# Redesigning a minibinder against an RHS repeat protein

The target was an RHS repeat protein from Stenotrophomonas maltophilia. Its binding site lay across β-strands and adjoining loops, with aromatic and aliphatic side chains bordered by charged ones.

Target sequence: MADHVRDTQGRISQIGLTRTSQARQTVVNNVTYAAFGPATGWTYGNGRQLQRPLDLDYRPQAVHDPAAGRLSLGYGYDPVGSITELKNGTGSTVLAKYAYDALGRLTQTQDGTTGTPIETYGYDATGNRTARPRRQAPPATPIPQPAIA

Starting binder, a helical design of 67 residues: SNRREQLLIMLIAAIEEGETDAAIGTFQMLIEDPDEEVIRVLRLILRNMPNMSPELRAQMEEFLRQQ

Predicted structure:
Amino acid sequence: MADHVRDTQGRISQIGLTRTSQARQTVVNNVTYAAFGPATGWTYGNGRQLQRPLDLDYRPQAVHDPAAGRLSLGYGYDPVGSITELKNGTGSTVLAKYAYDALGRLTQTQDGTTGTPIETYGYDATGNRTARPRRQAPPATPIPQPAIA
Amino acid sequence: SNRREQLLIMLIAAIEEGETDAAIGTFQMLIEDPDEEVIRVLRLILRNMPNMSPELRAQMEEFLRQQ
């Protein structure tokens, strides 16, 4: 069973989880926000902090846990706001690149260093993604939030 | 939509970090008032995020089965 606490502006600041026969635990705390904008960070119940700095257009520049070896991703964008690069958030290394068709649909993922296609996507007349050959298993990396939106 | 977007952002990050309790709590709040976008993104999460805990995966699969 989950519950939440709101800040003085009515935005979610804390999430609690109460499992059967257990005390409520705070699982997310201290959510911060840009002015009139999205969340910029929070703290997990174990005290680890997640940082999500935004660019001047309120798009995420990175999602970063400062602890060593933890999540650290950066994003590059095209002029219309689509993610074109996934970066190592601790450096300038590009991990993957993404290409889009004129309708803004993802058509290719590419190796970030060489630009070599990893996966190519086609679409039928109704917009359904068609079959394509797989070159390698998908990475364990998370789905970038802007690509989902 | 801003609330749903914030919860989706938090859910994805928690799964990526392996923060199972945060992911479950965020997911349970998210499905209290879902829209078509939430449902579509949850299906993408199931397909593309293998690090998800078995507990969260089971809850997400059950919710989506009812949609």
């Amino acid at each position: 069973m989950a519950d939440h606490v709101r800040d003085t502006q009515g935005r979610i600041s804390q999430i609690g989880l109460t499992r059967t026969s257990q005390a409520r635990q705070t699982v997310v705390n201290n959510v911060t926000y840009a002015a009139f904008g999205p969340a910029t960070g929070w703290t997990y119940g174990n005290g680890r902090q997640l940082q999500r700095p935004l660019d001047l257009d309120y798009r995420p520049q990175a999602v970063h846990d400062p602890a060593a070896g933890r999540l650290s991703l950066g994003y590059g964008y095209d002029p219309v706001g689509s993610i074109t690069e996934l970066k190592n958030g601790t450096g300038s290394t590009v991990l993957a690149k993404y290409a889009y068709d004129a309708l803004g649909r993802l058509t290719q993922t590419q190796d970030g260093t060489t630009g070599t296609p990893i996966e190519t996507y086609g679409y039928d007349a109704t917009g359904n993604r068609t079959a394509r050959p797989r070159r390698q298993a998908p990475p364990a990396t998370p789905i970038p939030q802007p690509a989902i939106a | 939509s801003n609330r749903r977007e914030q919860l989706l952002i938090m859910l994805i990050a928690a799964i990526e970090e392996g923060e199972t309790d945060a992911a479950i709590g965020t997911f349970q709040m998210l499905i209290e008032d879902p829209d078509e976008e939430v449902i579509r993104v949850l299906r993408l999460i199931l397909r593309n995020m293998p690090n998800m805990s078995p507990e969260l995966r089971a809850q997400m699969e059950e919710f989506l089965r009812q949609q």

Every structure and every effect on binding described here was computed, not measured.

Initially, binder helix 1 rested against target Val28, Trp42 and Tyr44, while helix 2 covered target Ile15, Leu17 and Val27. Each trial made replacements in the incumbent, the best design up to that point, and was judged against it.

## Trial 1: E19W + L44D

Binder Glu19, in a loop, touched target Tyr44, hydrogen-bonded to Asn46 and formed a salt bridge with Arg48. Binder Leu44, in helix 3, had no lasting contact.

Computed binding went down, and the starting design stayed. Tryptophan lay against the same target residues but lost the hydrogen bond and salt bridge, which its bulk probably could not repay. L44D may also have contributed.

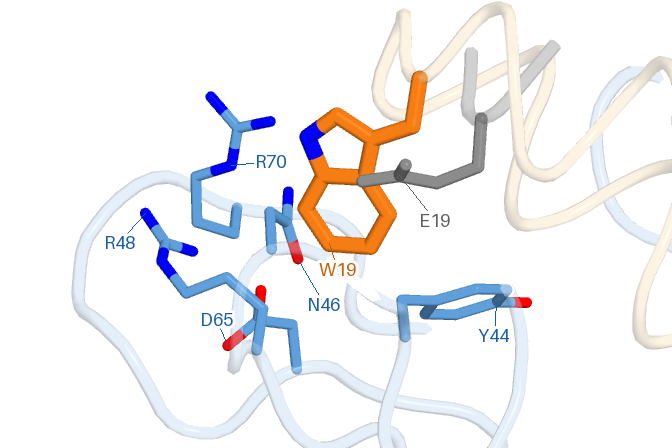
E19W beside target Tyr44, Asn46 and Arg48, with the old side chain gray, the new one orange and target residues blue. The close-ups each come from a single predicted structure, whose polar contacts are dashed; the text follows the consensus of the predictions, so the two can differ.

## Trial 2: I9D + R40G

Binder Ile9, in helix 1, leaned on target Arg52, while binder Arg40, in helix 3, had no regular partner.

The pair raised computed binding and was carried forward. In a shifted pose, Asp9 formed a salt bridge with target Arg52, hydrogen-bonded to Tyr75 and touched Val63. Giving the arginine an opposite charge was the likeliest benefit, although R40G was not tested separately.

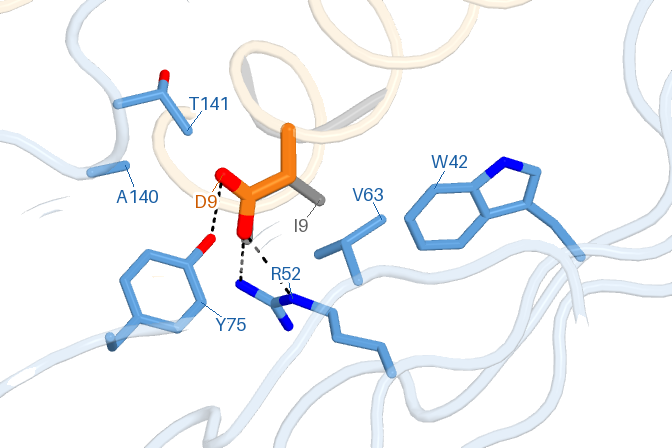
I9D near target Arg52, Val63 and Tyr75, with the old binder laid onto the new pose.

## Trial 3: L8M + M10N + E37D

Binder Met10, in helix 1, nestled among target Val28, Val31 and Trp42, and its backbone hydrogen-bonded to Tyr44. Binder Leu8 (helix 1) and Glu37 (helix 3) made no persistent contact.

Computed binding fell sharply, and the variant could not be placed reliably. Short, polar asparagine probably suited the hydrophobic patch poorly, though the other replacements could have played a part.

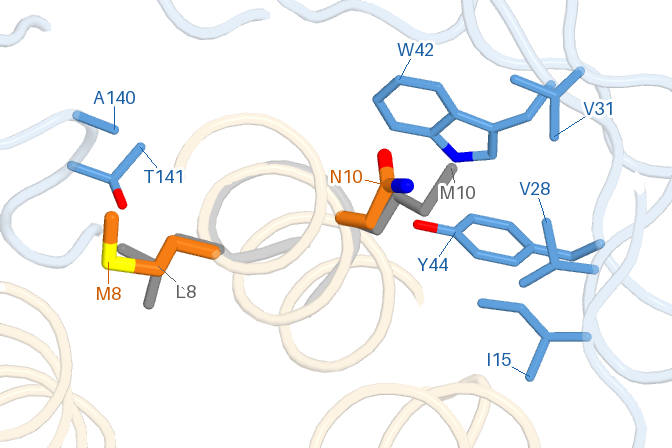
M10N and L8M on the earlier design's pose, with target Val28, Val31 and Trp42.

## Trial 4: A22D + M49F

Binder Ala22, in helix 2, sat against target Val27 and Tyr44. The binder's loop residue Met49 had no stable contact.

A large drop in computed binding followed, with no dependable pose. Aspartate may have forced a charge into a tight, nonpolar space, although its effect could not be separated from that of M49F.

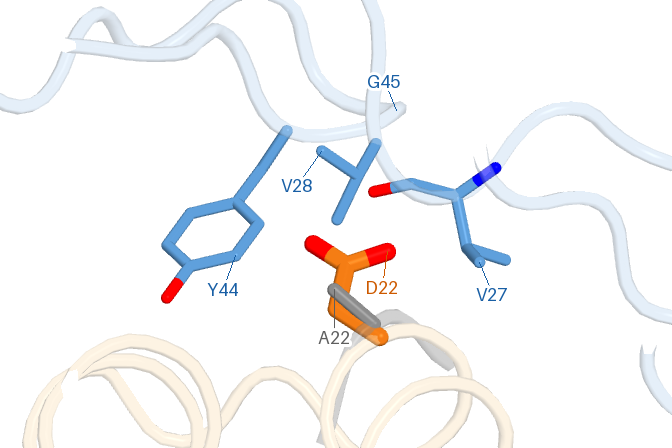
A22D beside target Val27, Val28 and Tyr44.

## Trial 5: A22Y + L44V

Binder Ala22, next to target Val27 and Tyr44, now became aromatic. Binder Leu44 had only grazed target Thr109 and Ile118.

Computed binding went down steeply, and no convincing arrangement emerged. Since a charged and an aromatic replacement had both accompanied losses, limited room at binder position 22 was a plausible common cause.

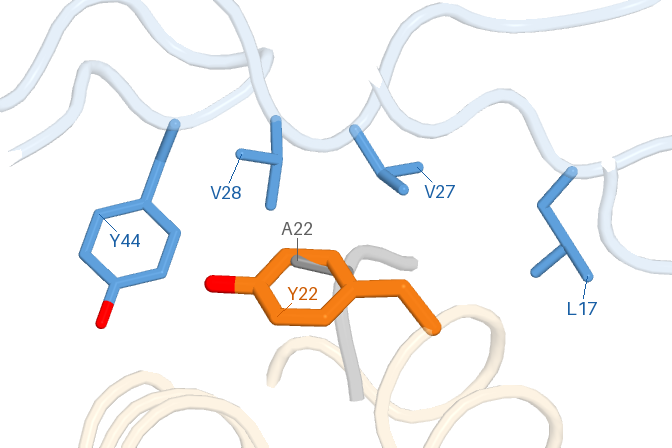
A22Y among target Leu17, Val27 and Tyr44.

## Trial 6: E17L + M29L + N48R

Binder Glu17, in helix 1, formed salt bridges with target Arg48 and Arg70 and bonded to the Leu71 backbone, but lay near the negative Asp65. Binder Met29, in helix 2, touched target His4, Ile12 and Ile15. Binder Asn48, in helix 3, brushed target Ile118 and Ile143.

Computed binding went up, making this the incumbent. Leu17 met target Arg48 and Leu50, and Leu29 covered target Ala2, Asp3, His4 and Ile15. The binder's new Arg48 touched target Leu95 and paired with Asp111, while a shift brought more of helix 3 against target Tyr98 and Tyr121. Either the broader interface or relief of charge repulsion could have helped.

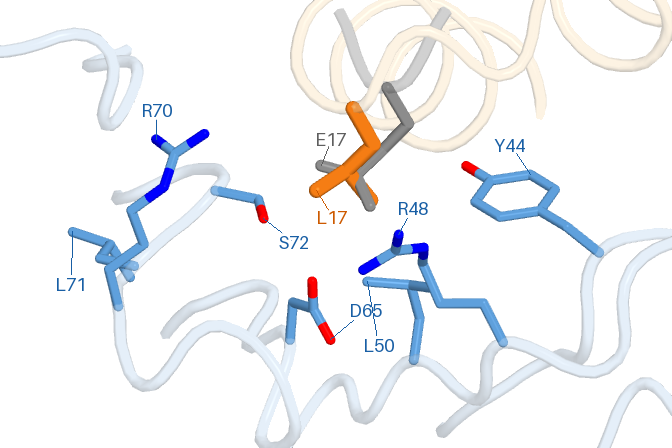
E17L near target Arg48, Leu50, Asp65 and Arg70.

## Trial 7: D9M + L17K

Binder Asp9 paired with target Arg52, hydrogen-bonded to Tyr75 and touched Leu73. Binder Leu17 lay against target Arg48 and Leu50.

These replacements lowered computed binding greatly. Met9 still reached target Arg52, but without the salt bridge. Lys17 touched target Leu50 and made a backbone hydrogen bond to target Arg48. Removing a charge pair and adding a positive charge near arginines were both plausible costs.

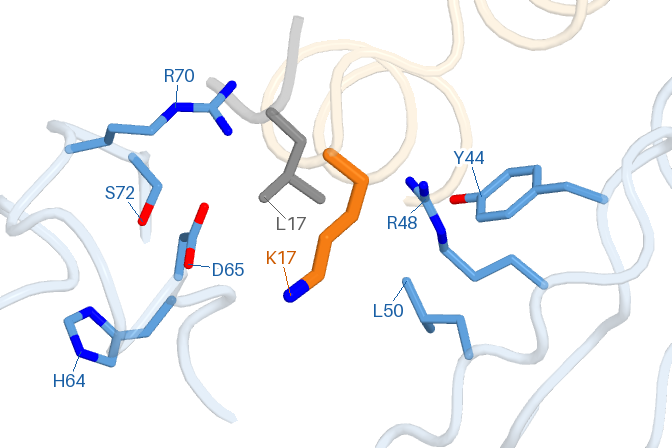
L17K with target Arg48, Leu50 and Arg70.

## Trial 8: M10A + L17G + D21L

Binder Met10 occupied the patch around target Trp42, and binder Leu17 touched target Arg48 and Leu50. Binder Asp21, in helix 2, formed a salt bridge with target Arg19 and a hydrogen bond with Gln25.

Computed binding dropped far below the incumbent's, leaving the pose uncertain. Alanine and glycine removed hydrophobic surface, glycine could loosen the helix, and leucine could not reproduce aspartate's polar bonds. Any of these might have been responsible.

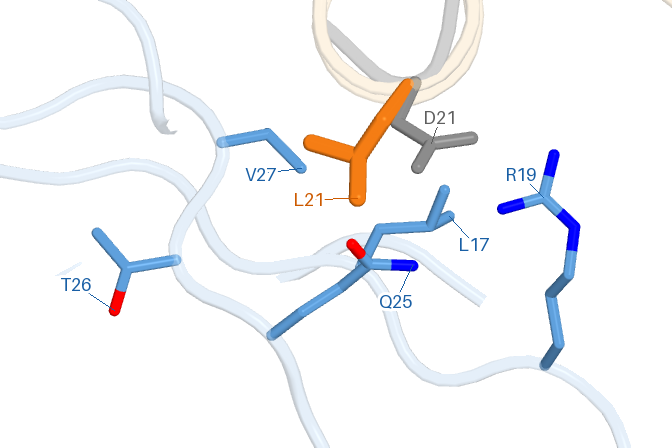
D21L on the earlier design's pose, beside target Arg19 and Gln25.

## Trial 9: D9F + L44N

Binder Asp9 engaged target Arg52 and Tyr75. In this incumbent, binder Leu44 rested on target Leu95, Ala96, Gln110, Asp111 and Ile118.

The result was a large fall in computed binding. Phe9 contacted target Arg52, Pro60, Val63 and Tyr75, whereas binder Asn44 only skimmed target Tyr121. The ring's contacts apparently did not offset the lost salt bridge and the reduced packing of helix 3.

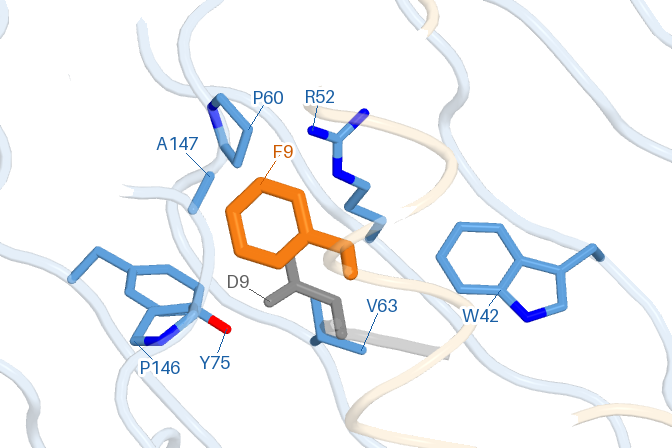
D9F among target Arg52, Pro60, Val63 and Tyr75.

## Trial 10: A14W + E36I + V41Y

Binder Ala14, in helix 1, touched target Tyr44 and hydrogen-bonded to it through the backbone. In helix 3, Glu36 engaged target Tyr121 and paired with target Arg129, while Val41 touched target Tyr98.

Computed binding declined steeply, and the binder adopted a different pose. Trp14 lay against target Trp42, Leu50 and Arg52, but binder Ile36 had no lasting partner and Tyr41 scarcely reached target Arg19. Tryptophan's bulk may have displaced the binder, with the lost salt bridge adding to the cost.

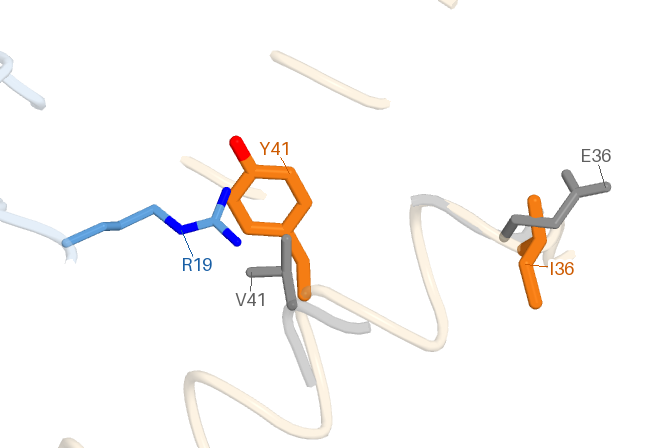
E36I and V41Y with target Arg19, the old binder laid onto the new pose.

## Trial 11: M10I + E16Q

Binder Met10 contacted target Val28, Val31 and Trp42. Farther along helix 1, Glu16 made only glancing contacts, including one with target Leu71.

Computed binding went down heavily, and no reliable pose was found. Isoleucine is hydrophobic but branches close to the backbone, so the patch may have required methionine's reach and flexibility. An effect of E16Q remained possible.

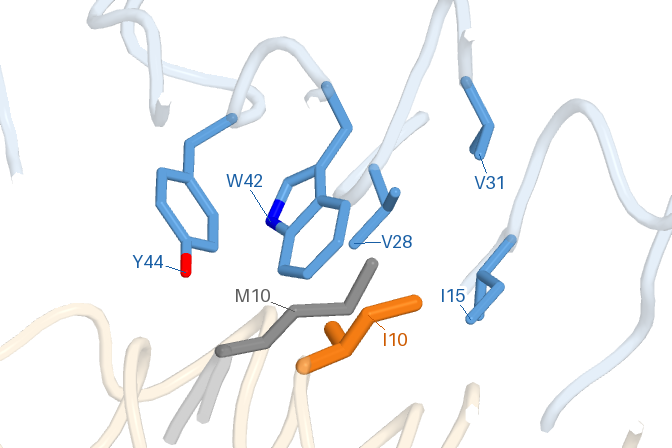
M10I beside target Val28, Val31 and Trp42.

## Trial 12: A13I + L17D

Binder Ala13, in helix 1, hardly reached target Tyr44, Val63 and Ser72. One turn along, Leu17 touched target Arg48 and Leu50.

Computed binding rose, and both replacements entered the incumbent. Ile13 fitted against target Trp42, Leu50 and Val63. Asp17 made backbone-mediated hydrogen bonds with target Arg70 and Leu71, and a shift let binder Glu19 pair with target Arg70. Fuller packing and these polar bonds probably outweighed both acids' proximity to target Asp65 and the loss of binder Asp9's bond to target Tyr75.

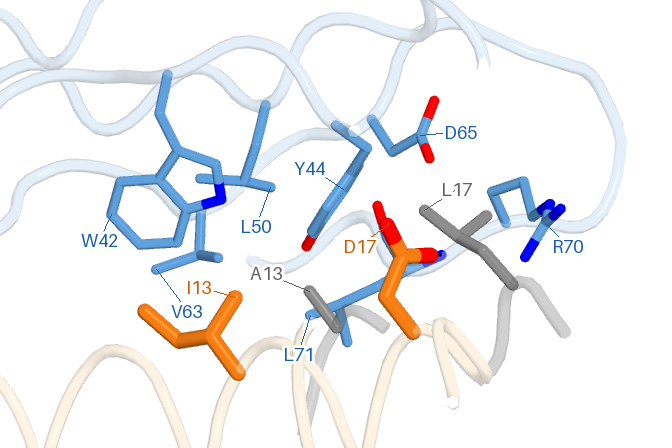
L17D and A13I with target Trp42, Leu50, Val63, Arg70 and Leu71.

## Trial 13: L7I + M10Q + I13Y

Along binder helix 1, Leu7 touched target Ile12, Met10 touched target Val28 and Trp42, and Ile13 touched target Trp42, Leu50 and Val63.

Computed binding was much lower, with no trustworthy placement. Glutamine resembles methionine in length but is polar, and tyrosine may have overfilled isoleucine's space. The individual effects, including that of L7I, were unresolved.

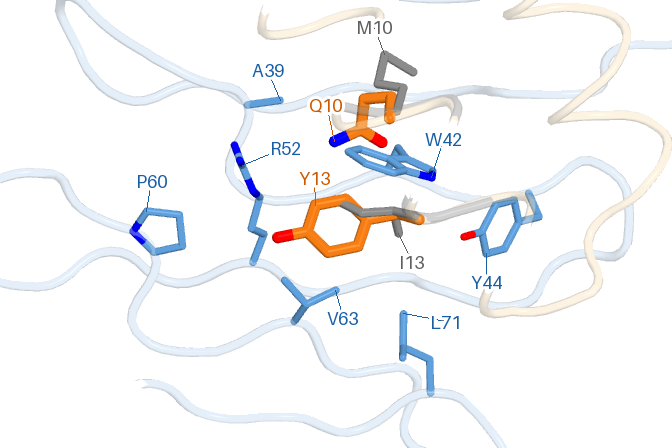
M10Q and I13Y on the earlier design's pose, near target Trp42, Tyr44 and Val63.

## Trial 14: R3E + L44I

Binder Arg3, in helix 1, lay near the similarly charged target Arg6. Binder Leu44 no longer had a consistent contact.

Computed binding was essentially unchanged, so the incumbent stayed. Glu3 formed a salt bridge with target Arg6 and touched Ile12, while binder Ile44 grazed target Ile148. A salt bridge at an interface's edge competes with water, which might explain the lack of benefit.

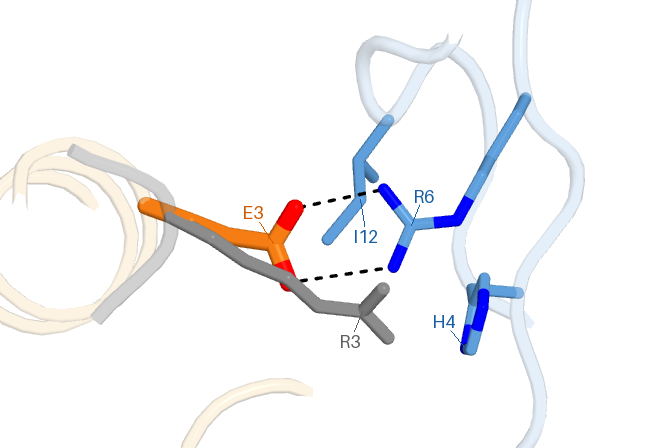
R3E near target His4, Arg6 and Ile12.

## Trial 15: L7Q + M10L

Binder Leu7 rested on target Ile12, and binder Met10 on target Val28 and Trp42.

Computed binding fell a long way. In the altered pose, Leu10 met target Ile83, Tyr98 and Leu106, and Gln7 only brushed target Ile83. Both positions had left their former partners, suggesting that branched leucine, polar glutamine or both fitted the original surface poorly.

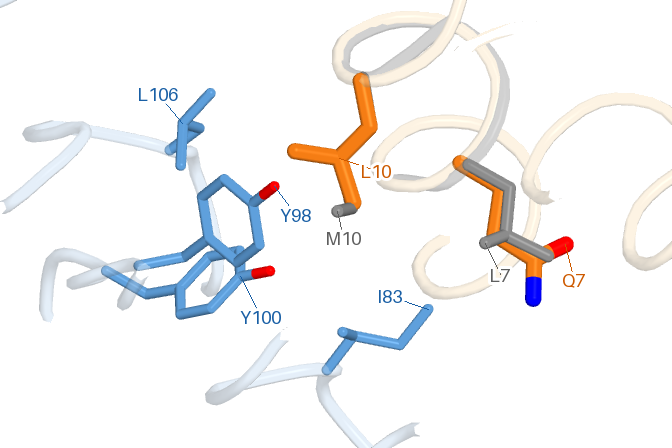
M10L and L7Q with target Ile83, Tyr98 and Leu106, the old binder laid onto the new pose.

## Trial 16: Q6N + L44I

Binder Gln6, in helix 1, lightly touched target Val31, Tyr33, Pro38 and Ala39. Binder Leu44 lacked a regular partner.

Computed binding held about level, and neither replacement was kept. Asn6 contacted target Pro38 and hydrogen-bonded to the Ala39 backbone, while binder Ile44 met target Ile148. These added contacts did not explain the flat outcome.

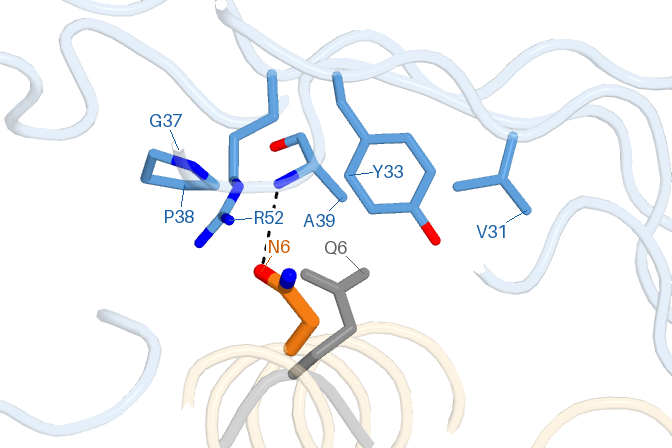
Q6N beside target Tyr33, Pro38 and Ala39.

## Trial 17: M10E + E55K

Binder Met10 lay against target Val28 and Trp42, and binder Glu55, in helix 4, formed a salt bridge with target Arg19.

Computed binding went down sharply. Glu10 retained contact with target Trp42 but lost Val28, and Lys55 placed a positive charge beside target Arg19. Both charging the hydrophobic patch and turning attraction into repulsion probably hurt.

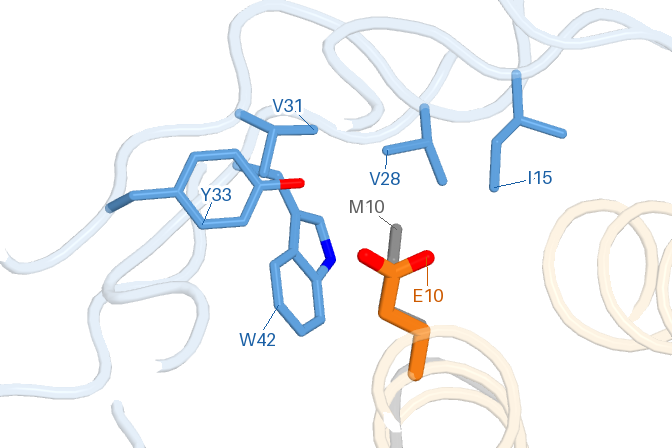
M10E among target Val28, Val31 and Trp42.

## The final design

The best design came from trial 12, with computed binding far above that of the start. It carried I9D + A13I + E17D + M29L + R40G + N48R.

Final sequence: SNRREQLLDMLIIAIEDGETDAAIGTFQLLIEDPDEEVIGVLRLILRRMPNMSPELRAQMEEFLRQQ

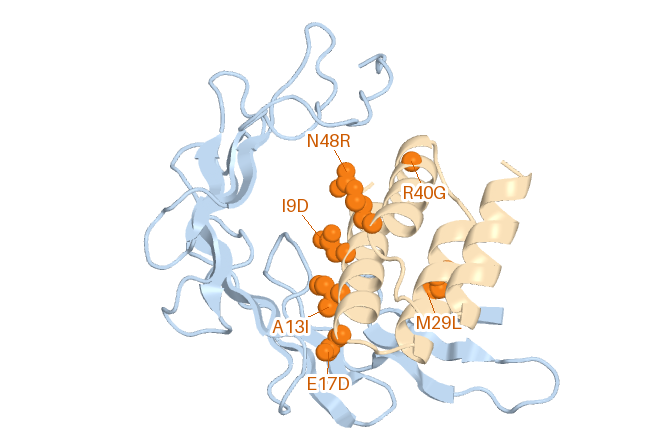
The final complex, with the target pale blue, the binder pale orange and side chains that differ from the start as orange spheres.

## What this target wants from a binder

The predictions favored a hydrophobic center on binder helix 1, with Met10 against target Val28 and Trp42, and Ile13 against target Trp42, Leu50 and Val63. Every variant lacking Met10 lost much computed binding, even with leucine or isoleucine there. Because replacements always came in groups, such preferences remained inferences.

Around that center, the predictions favored acidic binder residues facing target arginines: Asp9 with Arg52, Glu19 with Arg48 and Arg70, and Asp21 and Glu55 with Arg19. Binder position 17 appeared in improved designs as either leucine or aspartate. Binder Leu7 and Leu29 covered target Ile12 and Ile15, respectively, whereas the helix 3 contacts of trial 6 did not persist.

The predictions argued against polar or branched residues at binder position 10, bulky replacements for Ala14 or Ala22, and removal of the acids paired with arginines. Extra polar bonds from binder positions 3 and 6 brought no evident computed gain.